Side-chain replacements in a nanobody against a peptidase M50B-like protein

Target, a peptidase M50B-like protein from Pseudonocardiaceae (possibly one domain of it): MATDPEIAFNRLITAHHEAGHAIAHLVAGGRVQSVKIISTYHGVMTPREHEPAPDNVLGWLVMILAGHEAAARYVAKNGYGLGTARRLTRDGAASDLAGFRRFARGTGISEAHARREAARLVSRHWGRVHRAALRLDKAGRLSGSQL

Starting nanobody: QVQLVESGGGLVQAGGSLRLSCAVSGRTSDLGLVGWFRQAPGKEREFVAGIGWFFGFTYVADSAKGRFTISRDNAKNSVYLQMDSLKPEDTALYYCAALRSLNIEYLTRGDGRLYWGQGTQVTVSS

Co-folded model of the target and the binder:
């Protein structure tokens, strides 16, 4: 286990990122295969679905952005303003943003709209996101049934 | 948009101490990490120590553990490297660097995401 407070803090940022994906996906009616911490700065949430449901593309796009929003909210609760927290956690969201662009193409759903919805979802479900992140940090991985 | 000015270098005998200062100015409100690097002649630049700009978390490279301490003074927007028990192998140009991320791996790699100061020379005589 890491004993360095900085490593522990960044691992929790990563855990909240992945928990944000996972909880948003469940709220949208999806199913989670697993959530894992790969390293201090890398994690993965694996949905069981490989593409959005045709009648809920917004839910999929919100799930993609919820990881970053959850990470930013955790950082903000530890002393930064939310805007600054979003900027400081941007590195961990680069692949998510690429995924967002791919799935948003042709849908008419803007990043700004989906991000507002992701922020609202994460805020509304913060207790669940935070508890899942703490479990993920402790266990290193969770199955969907453990969320 | 951020400037870094190092000071405090000089000539010191082996076993001595120096305190380096890094004055940070410009847009500092969204800095994540600040660190020190060094480069000896003919060698690659290497990470020495880092500190959270807002959070006081520290990280010190193995070569400097127990001898070097990084700290900050928020009132002066400054970061310090206290170097004790100096050895001739610590002779190098020491650079301050800043990062707009909390990812320590980007800091320790010393890549193009960093804002750099001009450096201050430390020379340790035997």
């Amino acid at each position: 286990m890491a004993t360095d407070p900085e490593i522990a803090f960044n691992r929790l940022i990563t855990a909240h990122h992945e928990a944000g994906h996972a909880i948003a996906h469940l709220v949208a009616g999806g199913r989670v295969q697993s959530v894992k911490i790969i390293s201090t700065y890398h994690g993965v949430m694996t949905p069981r679905e490989h593409e959005p449901a045709p009648d809920n593309v917004l839910g999929w796009l919100v799930m993609i952005l919820a990881g970053h929003e959850a990470a930013a909210r955790y950082v903000a609760k530890n002393g930064y303003g939310l805007g600054t927290a979003r900027r400081l956690t941007r590195d961990g969201a680069a692949s998510d943003l690429a995924g967002f662009r791919r799935f948003a193409r042709g849908t008419g759903i803007s990043e700004a709209h989906a991000r507002r919805e992701a922020a609202r979802l994460v805020s509304r479900h913060w207790g669940r996101v935070h508890r899942a992140a703490l479990r993920l940090d402790k266990a290193g991985r969770l199955s969907g049934s453990q969320l | 948009q951020v400037q870094l000015v190092e000071s405090g270098g000089g000539l010191v005998q082996a076993g001595g101490s120096l305190r380096l200062s890094c004055a940070v100015s410009g847009r500092t409100s969204d800095l994540g990490l600040v660190g020190w690097f060094r480069q000896a002649p003919g060698k690659e630049r290497e990470f020495v120590a880092g500190i959270g700009w807002f959070f006081g978390f520290t990280y010190v490279a193995d070569s400097a553990k127990g001898r070097f301490t990084i700290s900050r003074d928020n009132a002066k927007n400054s970061v310090y490297l206290q170097m004790d028990s100096l050895k001739p192998e610590d002779t190098a140009l020491y650079y301050c660097a800043a990062l707009r991320s909390l990812n320590i791996e980007y800091l320790t790699r010393g890549d193009g995401r960093l804002y750099w100061g001009q450096g201050t020379q430390v020379t340790v005589s035997s």

The site combines helical target residues, including Glu6, Phe9, Val75, Arg87, Leu88 and Asp91, with loop residues such as Tyr41, Gly79 and Tyr80. The binder meets them with its three binding loops, CDR1 to CDR3. Numbering is sequential along each chain and follows no antibody scheme.

All structures and binding outcomes here come from computed models of the complex, not from measurement. Each trial alters the template, meaning the best design so far, and is compared with it.

Problem 1. In the binder's CDR3, Glu105 rests against target Tyr41 and Arg113 grazes target Asp91. In which direction does p.Glu105Pro + p.Arg113Ser push binding?

Solution. Steeply downward, by prediction, so the template stays. The variant cannot be placed reliably on the target. Proline may restrict the loop's backbone unfavorably, but the two replacements are not tested apart.

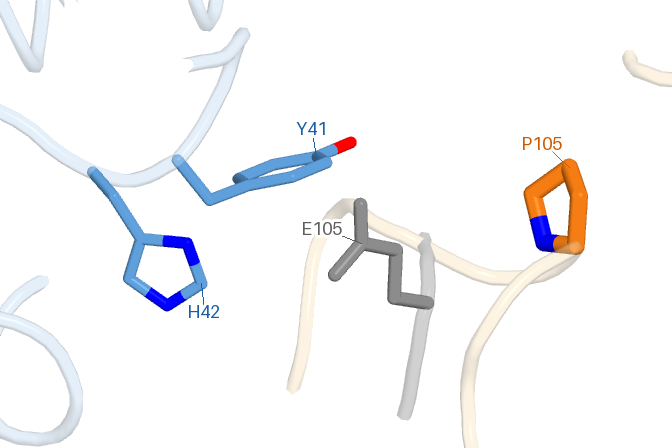
Binder p.Glu105Pro, overlaid on the template's pose, near target Tyr41 and His42, with the old side chain gray, the new one orange and target residues blue. Throughout, dashed lines are the polar contacts of just the one model drawn; the text goes by what most predictions agree on, which may be fewer bonds.

Problem 2. Binder Asp30 in CDR1 touches target Thr84 and forms a salt bridge with Arg87, while binder Leu102 in CDR3 lies against target Val75 and Leu88. In your opinion, does p.Asp30Ser + p.Leu102Phe push affinity up or down?

Solution. Down, the models suggest, and the pair is dropped. No dependable binding arrangement emerges. Serine gives up the charge pairing and phenylalanine may crowd a hydrophobic patch; either could be responsible.

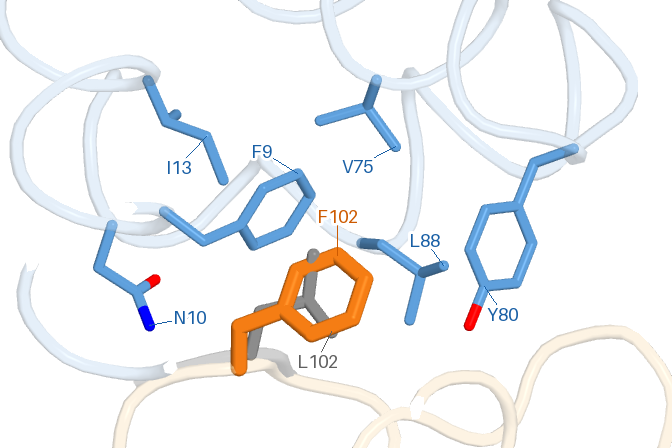
Binder p.Leu102Phe with target Phe9, Asn10, Ile13, Val75, Tyr80 and Leu88.

Problem 3. In CDR3, Arg100 skims target Arg87 and Leu88, and Asn103 leans on target Tyr41. Does p.Arg100Val + p.Asn103Val confer improved recognition of the target?

Solution. No, predicted recognition worsens, and the template is retained. The binder's placement becomes uncertain. Swapping polar residues for valines, which branch close to the backbone, might change the loop's shape.

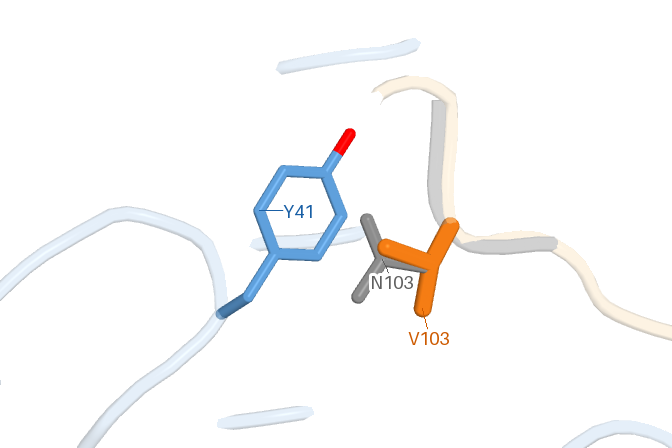
Binder p.Asn103Val beside target Tyr41.

Problem 4. Binder Phe57 in CDR2 contacts target Pro5, Glu6 and Phe9, and binder Glu105 contacts target Tyr41. Should I prioritize p.Phe57Tyr + p.Glu105Arg when choosing which binders to make?

Solution. No, set it aside; binding is expected to fall. The modelled complex is too uncertain to supply contacts. The added hydroxyl, the charge reversal or both could be at fault.

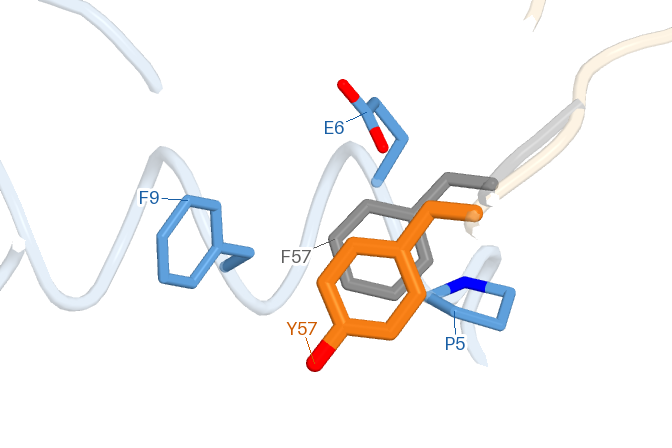
Binder p.Phe57Tyr with target Pro5, Glu6 and Phe9.

Problem 5. Thr58 in CDR2 only just reaches target Glu6. Assume p.Thr58Asn is introduced. Is binding predicted to drop?

Solution. No, it is predicted to stay about level, and the template keeps threonine. The asparagine brushes target Pro5 instead. Both small polar residues probably sit too far toward the edge to matter much.

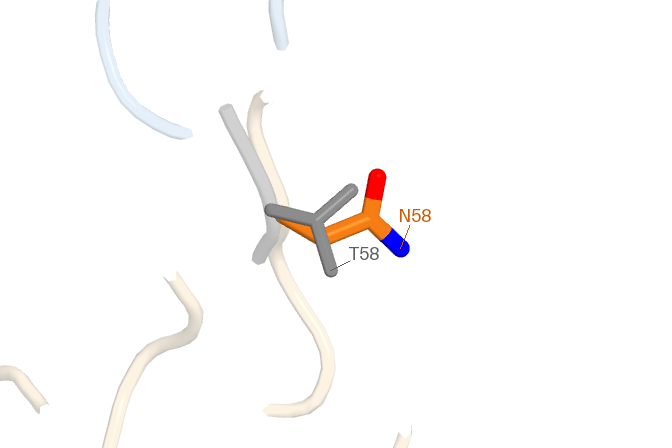
Binder p.Thr58Asn, with no target residue near enough to draw.

Problem 6. Tyr59 in CDR2 has a glancing contact with target Glu6. Which way does p.Tyr59His push binding?

Solution. Nowhere much; computed binding stays put, as does the template. Histidine lightly touches target Asp4 and Glu6, so one polar ring seems to stand in for another.

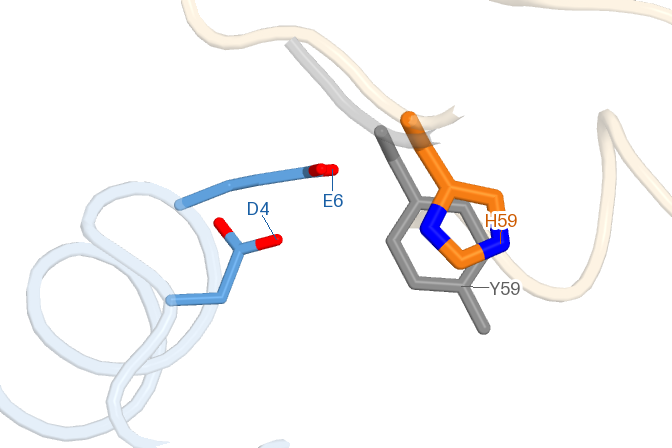
Binder p.Tyr59His with target Asp4 and Glu6.

Problem 7. Binder Asp30 meets target Thr84 and pairs with Arg87, and Ser101 in CDR3 hydrogen-bonds to target Asp91. Would you say p.Asp30Thr + p.Ser101Asn moves affinity up or down?

Solution. Down, according to the prediction, and neither replacement is kept. No trustworthy complex results. Threonine cannot form the salt bridge, and asparagine may be too long to copy serine's hydrogen bond. Both variants lacking Asp30 fare worse, but each carries a second change.

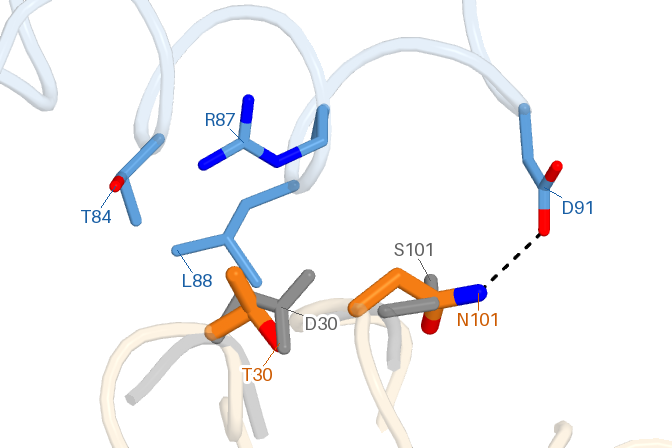
Binder p.Asp30Thr + p.Ser101Asn with target Thr84, Arg87, Leu88 and Asp91.

Problem 8. Tyr106 in CDR3 lies against target Asp91. Does p.Tyr106Glu improve recognition of the target?

Solution. No, modelled recognition worsens, and the template stands. The binder finds no convincing position. A likely reason is repulsion between the new carboxylate and that of target Asp91.

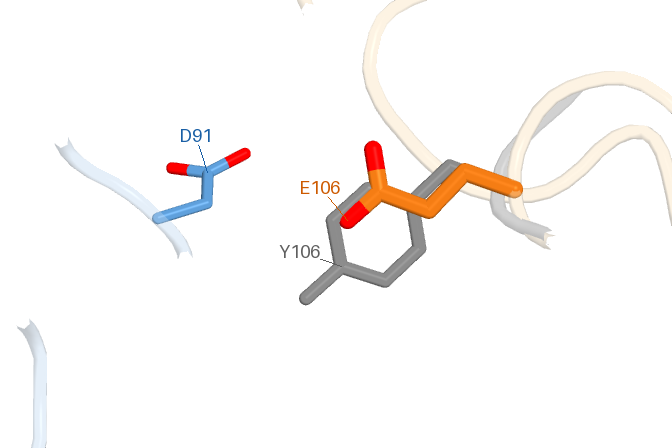
Binder p.Tyr106Glu beside target Asp91.

Problem 9. Gly52 in CDR2 makes no consistent contact with the target, and binder Tyr106 rests on target Asp91. Should p.Gly52Arg + p.Tyr106Leu be a priority?

Solution. Yes; predicted binding rises greatly, and this variant becomes the template. Binder Arg52 lies along target Glu6 and Phe9 and forms a salt bridge with Glu6, while binder Leu106 maintains the contact with Asp91. Binder Asp30 settles against target Arg87. Binder Phe55 trades target Phe9 and Asn78 for Gly79, and binder Phe57 also leaves Phe9. Arginine plausibly suits this spot by offering a positive tip to the acid and a long side chain to the ring, although the gain belongs to the pair.

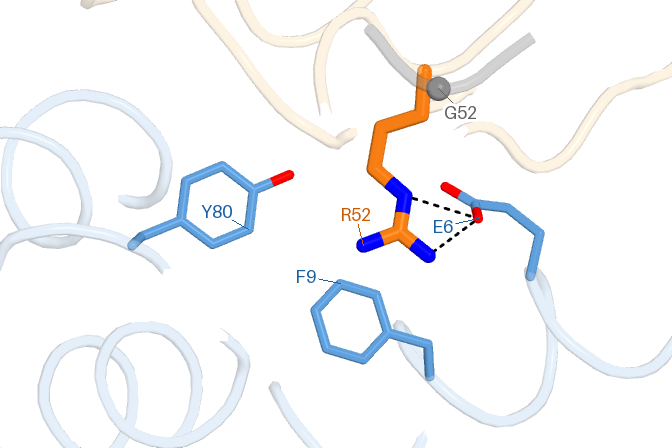
Binder p.Gly52Arg with target Glu6, Phe9 and Tyr80.

Problem 10. Binder Leu106 now sits against target Asp91. Suppose p.Leu106Ile is introduced. Is binding predicted to drop?

Solution. No, it is predicted to hold roughly steady, and leucine stays. Isoleucine touches the same target residue, suggesting that either branching pattern serves in this uncharged side chain.

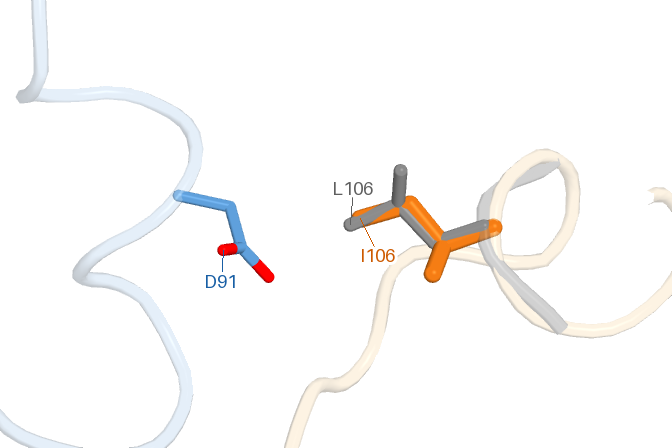
Binder p.Leu106Ile beside target Asp91.

Problem 11. Ile104 in CDR3 contacts target Glu6, and its backbone hydrogen-bonds to target Tyr41. In which direction does p.Ile104Leu push binding?

Solution. Strongly upward in the models, so Leu104 joins the template. It nestles against target Glu6 and Tyr41, and its backbone now bonds to target Asn10. Binder Tyr59 gains target Asp4 and Ile7, binder Leu102 gains target Ile13, and binder Asn103 leaves target Tyr41. Moving the branch point one carbon away from the backbone probably lets the loop seat differently, with no change in side-chain size.

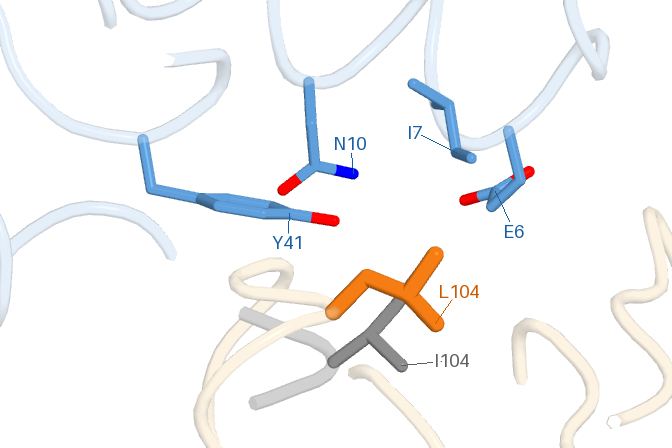
Binder p.Ile104Leu with target Glu6, Ile7, Asn10 and Tyr41.

Problem 12. Binder Arg52 lies against target Glu6 and Phe9, with a salt bridge to the former. What is your view: does p.Arg52Ile push affinity up or down?

Solution. Far down, by prediction, and arginine is kept. Isoleucine still touches both residues but forms no salt bridge. Binder Phe55 regains target Phe9 and Asn78, and binder Phe57 regains target Pro5. Meanwhile binder Leu102 loses target Phe9 and Ile13, and binder Asp30 fits less closely against target Arg87. Hydrophobic contact alone appears insufficient at position 52, which points to arginine's charge and reach.

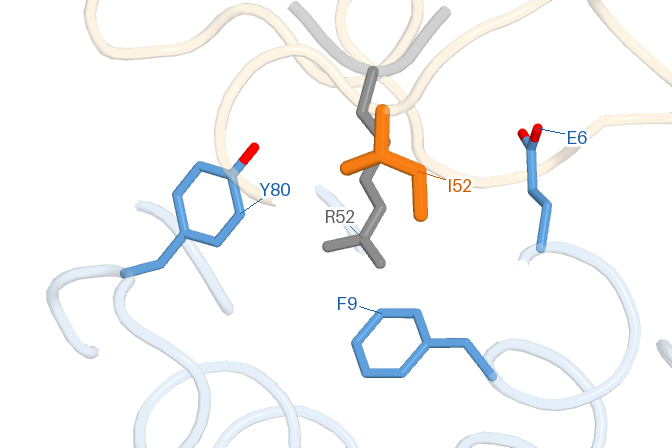
Binder p.Arg52Ile with target Glu6, Phe9 and Tyr80.

Problem 13. Gly32 in CDR1 makes faint contact with target Leu88. Does p.Gly32Phe confer better recognition?

Solution. No, computed recognition worsens sharply, and the template is unchanged. The variant has no reliable docking position. There may be no room for a ring here, or the loop may need glycine's backbone freedom.

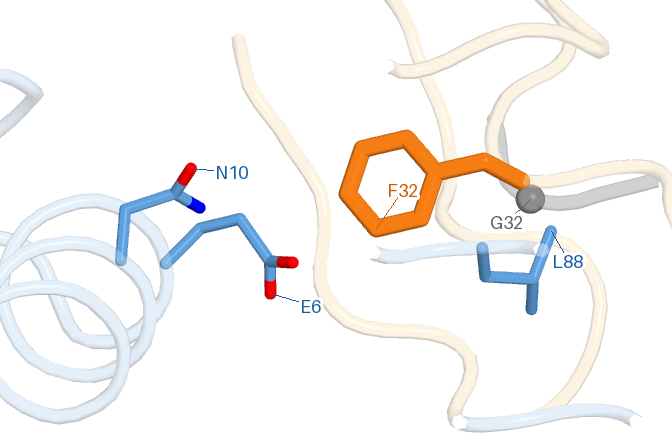
Binder p.Gly32Phe, overlaid on the template's pose, with target Glu6, Asn10 and Leu88.

Problem 14. The same binder Gly32, just within reach of target Leu88, can instead take a small polar side chain. Should I prioritize p.Gly32Ser?

Solution. No; expected binding falls steeply, so glycine remains. Placement is again uncertain. Since even serine does badly, the position probably demands either minimal bulk or a backbone shape that glycine adopts most easily.

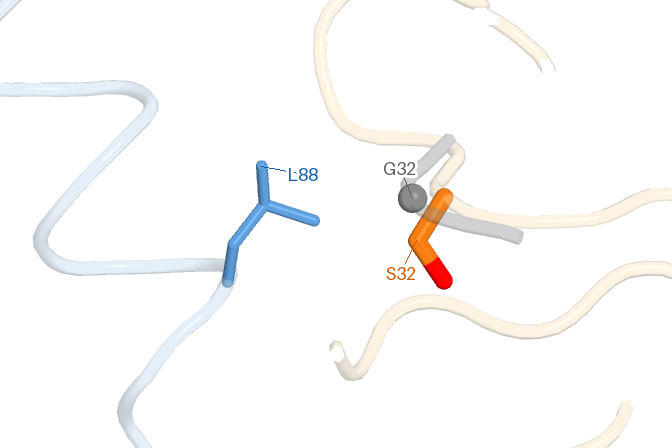
Binder p.Gly32Ser beside target Leu88.

Problem 15. In the current template, binder Asn103 hydrogen-bonds to target Asp91. If p.Asn103Ser is introduced, is binding predicted to drop?

Solution. No, the prediction is about level, and the template keeps asparagine. Serine loses that bond and merely grazes target Asn10, while binder Leu104 picks up target Ile7. The bond may be dispensable, or the new contact may offset its loss.

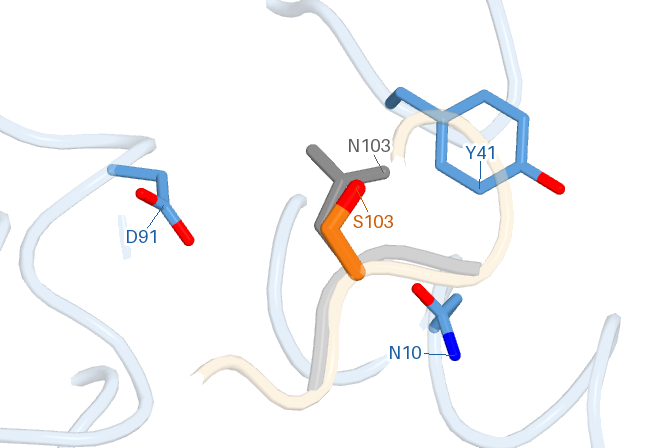
Binder p.Asn103Ser with target Asn10, Tyr41 and Asp91.

Problem 16. Phe55 in CDR2 covers target Gly79 and Tyr80, and binder Ser101 hydrogen-bonds to target Asp91. Which way does p.Phe55His + p.Ser101Ala move binding?

Solution. Downward, as modelled, and the pair is discarded. Histidine keeps the ring's contacts and adds a hydrogen bond to the backbone of target Asn78, but alanine only brushes target Leu88 and Asp91. Binder Phe57 gains target Asp4 and Pro5, and binder Asn103 regains target Tyr41. Binder Tyr59 loses target Asp4 and Ile7, and binder Leu102 loses target Phe9. Removing serine's hydroxyl is a plausible cost, though histidine may contribute too.

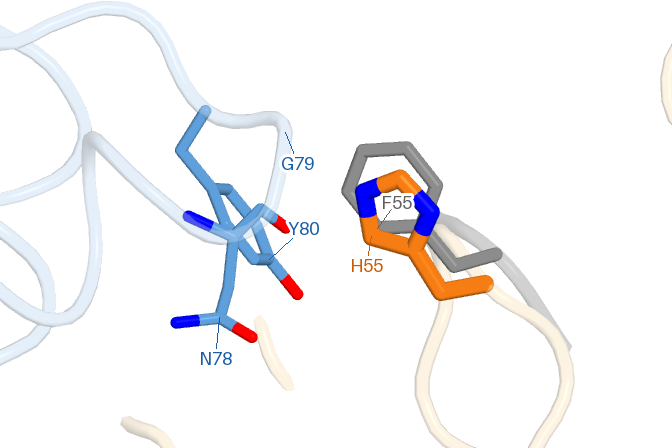
Binder p.Phe55His with target Asn78, Gly79 and Tyr80.

Problem 17. Binder Phe57 in CDR2 now has only a marginal contact with target Glu6. Do you think p.Phe57Asn pushes affinity up or down?

Solution. Up, the models indicate, and the replacement is carried forward. Asn57 fits against target Glu6, as binder Tyr59 now does too. With the phenyl ring no longer engaging target Phe9, a smaller polar side chain probably suits this acidic neighborhood better.

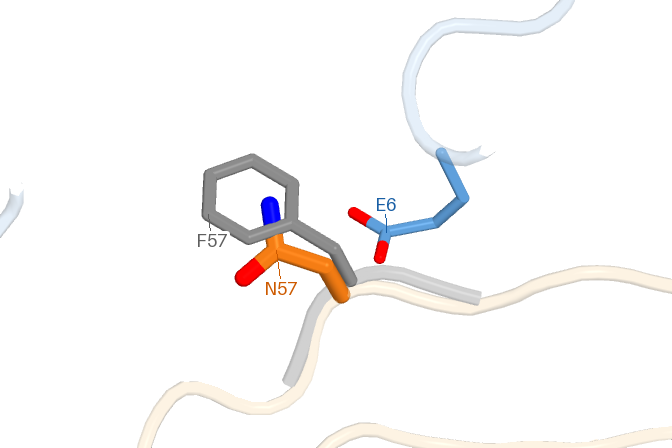
Binder p.Phe57Asn beside target Glu6.

The best design overall carries p.Gly52Arg + p.Phe57Asn + p.Ile104Leu + p.Tyr106Leu. It is predicted to bind far better than the starting nanobody, and its interface is modelled with confidence.

Final nanobody: QVQLVESGGGLVQAGGSLRLSCAVSGRTSDLGLVGWFRQAPGKEREFVAGIRWFFGNTYVADSAKGRFTISRDNAKNSVYLQMDSLKPEDTALYYCAALRSLNLELLTRGDGRLYWGQGTQVTVSS

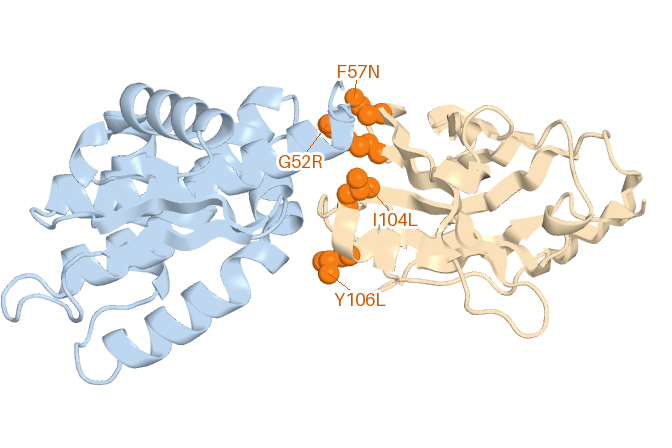
The whole final complex, with the target pale blue, the binder pale orange and the side chains that differ from the start as orange spheres.

In CDR2, the predictions favor a long, positive Arg52 against target Glu6 and Phe9, with a small polar Asn57 nearby. Binder Tyr59 spans target Asp4, Glu6 and Ile7, and the rings of binder Phe54 and Phe55 meet target Tyr80. In CDR1, they favor keeping Gly32 and, less certainly, the acidic Asp30 opposite target Arg87.

In CDR3, they favor leucine over isoleucine at position 104, where it contacts target Glu6 and Tyr41 and bonds through its backbone to Asn10. Binder Leu102 occupies the hydrophobic patch of target Phe9, Val75, Tyr80 and Leu88, binder Ser101 hydrogen-bonds to target Asp91, and binder Glu105 rests on target Tyr41. These look worth keeping, although each is replaced only as part of a pair. Position 103 accepts asparagine or serine, and position 106 leucine or isoleucine.

The predictions argue against adding a side chain at binder position 32, trading Arg52 for a purely hydrophobic residue, or placing an acid at position 106 beside target Asp91. Proline at binder position 105 and valines at 100 and 103 also deserve caution, on the weaker evidence of paired replacements.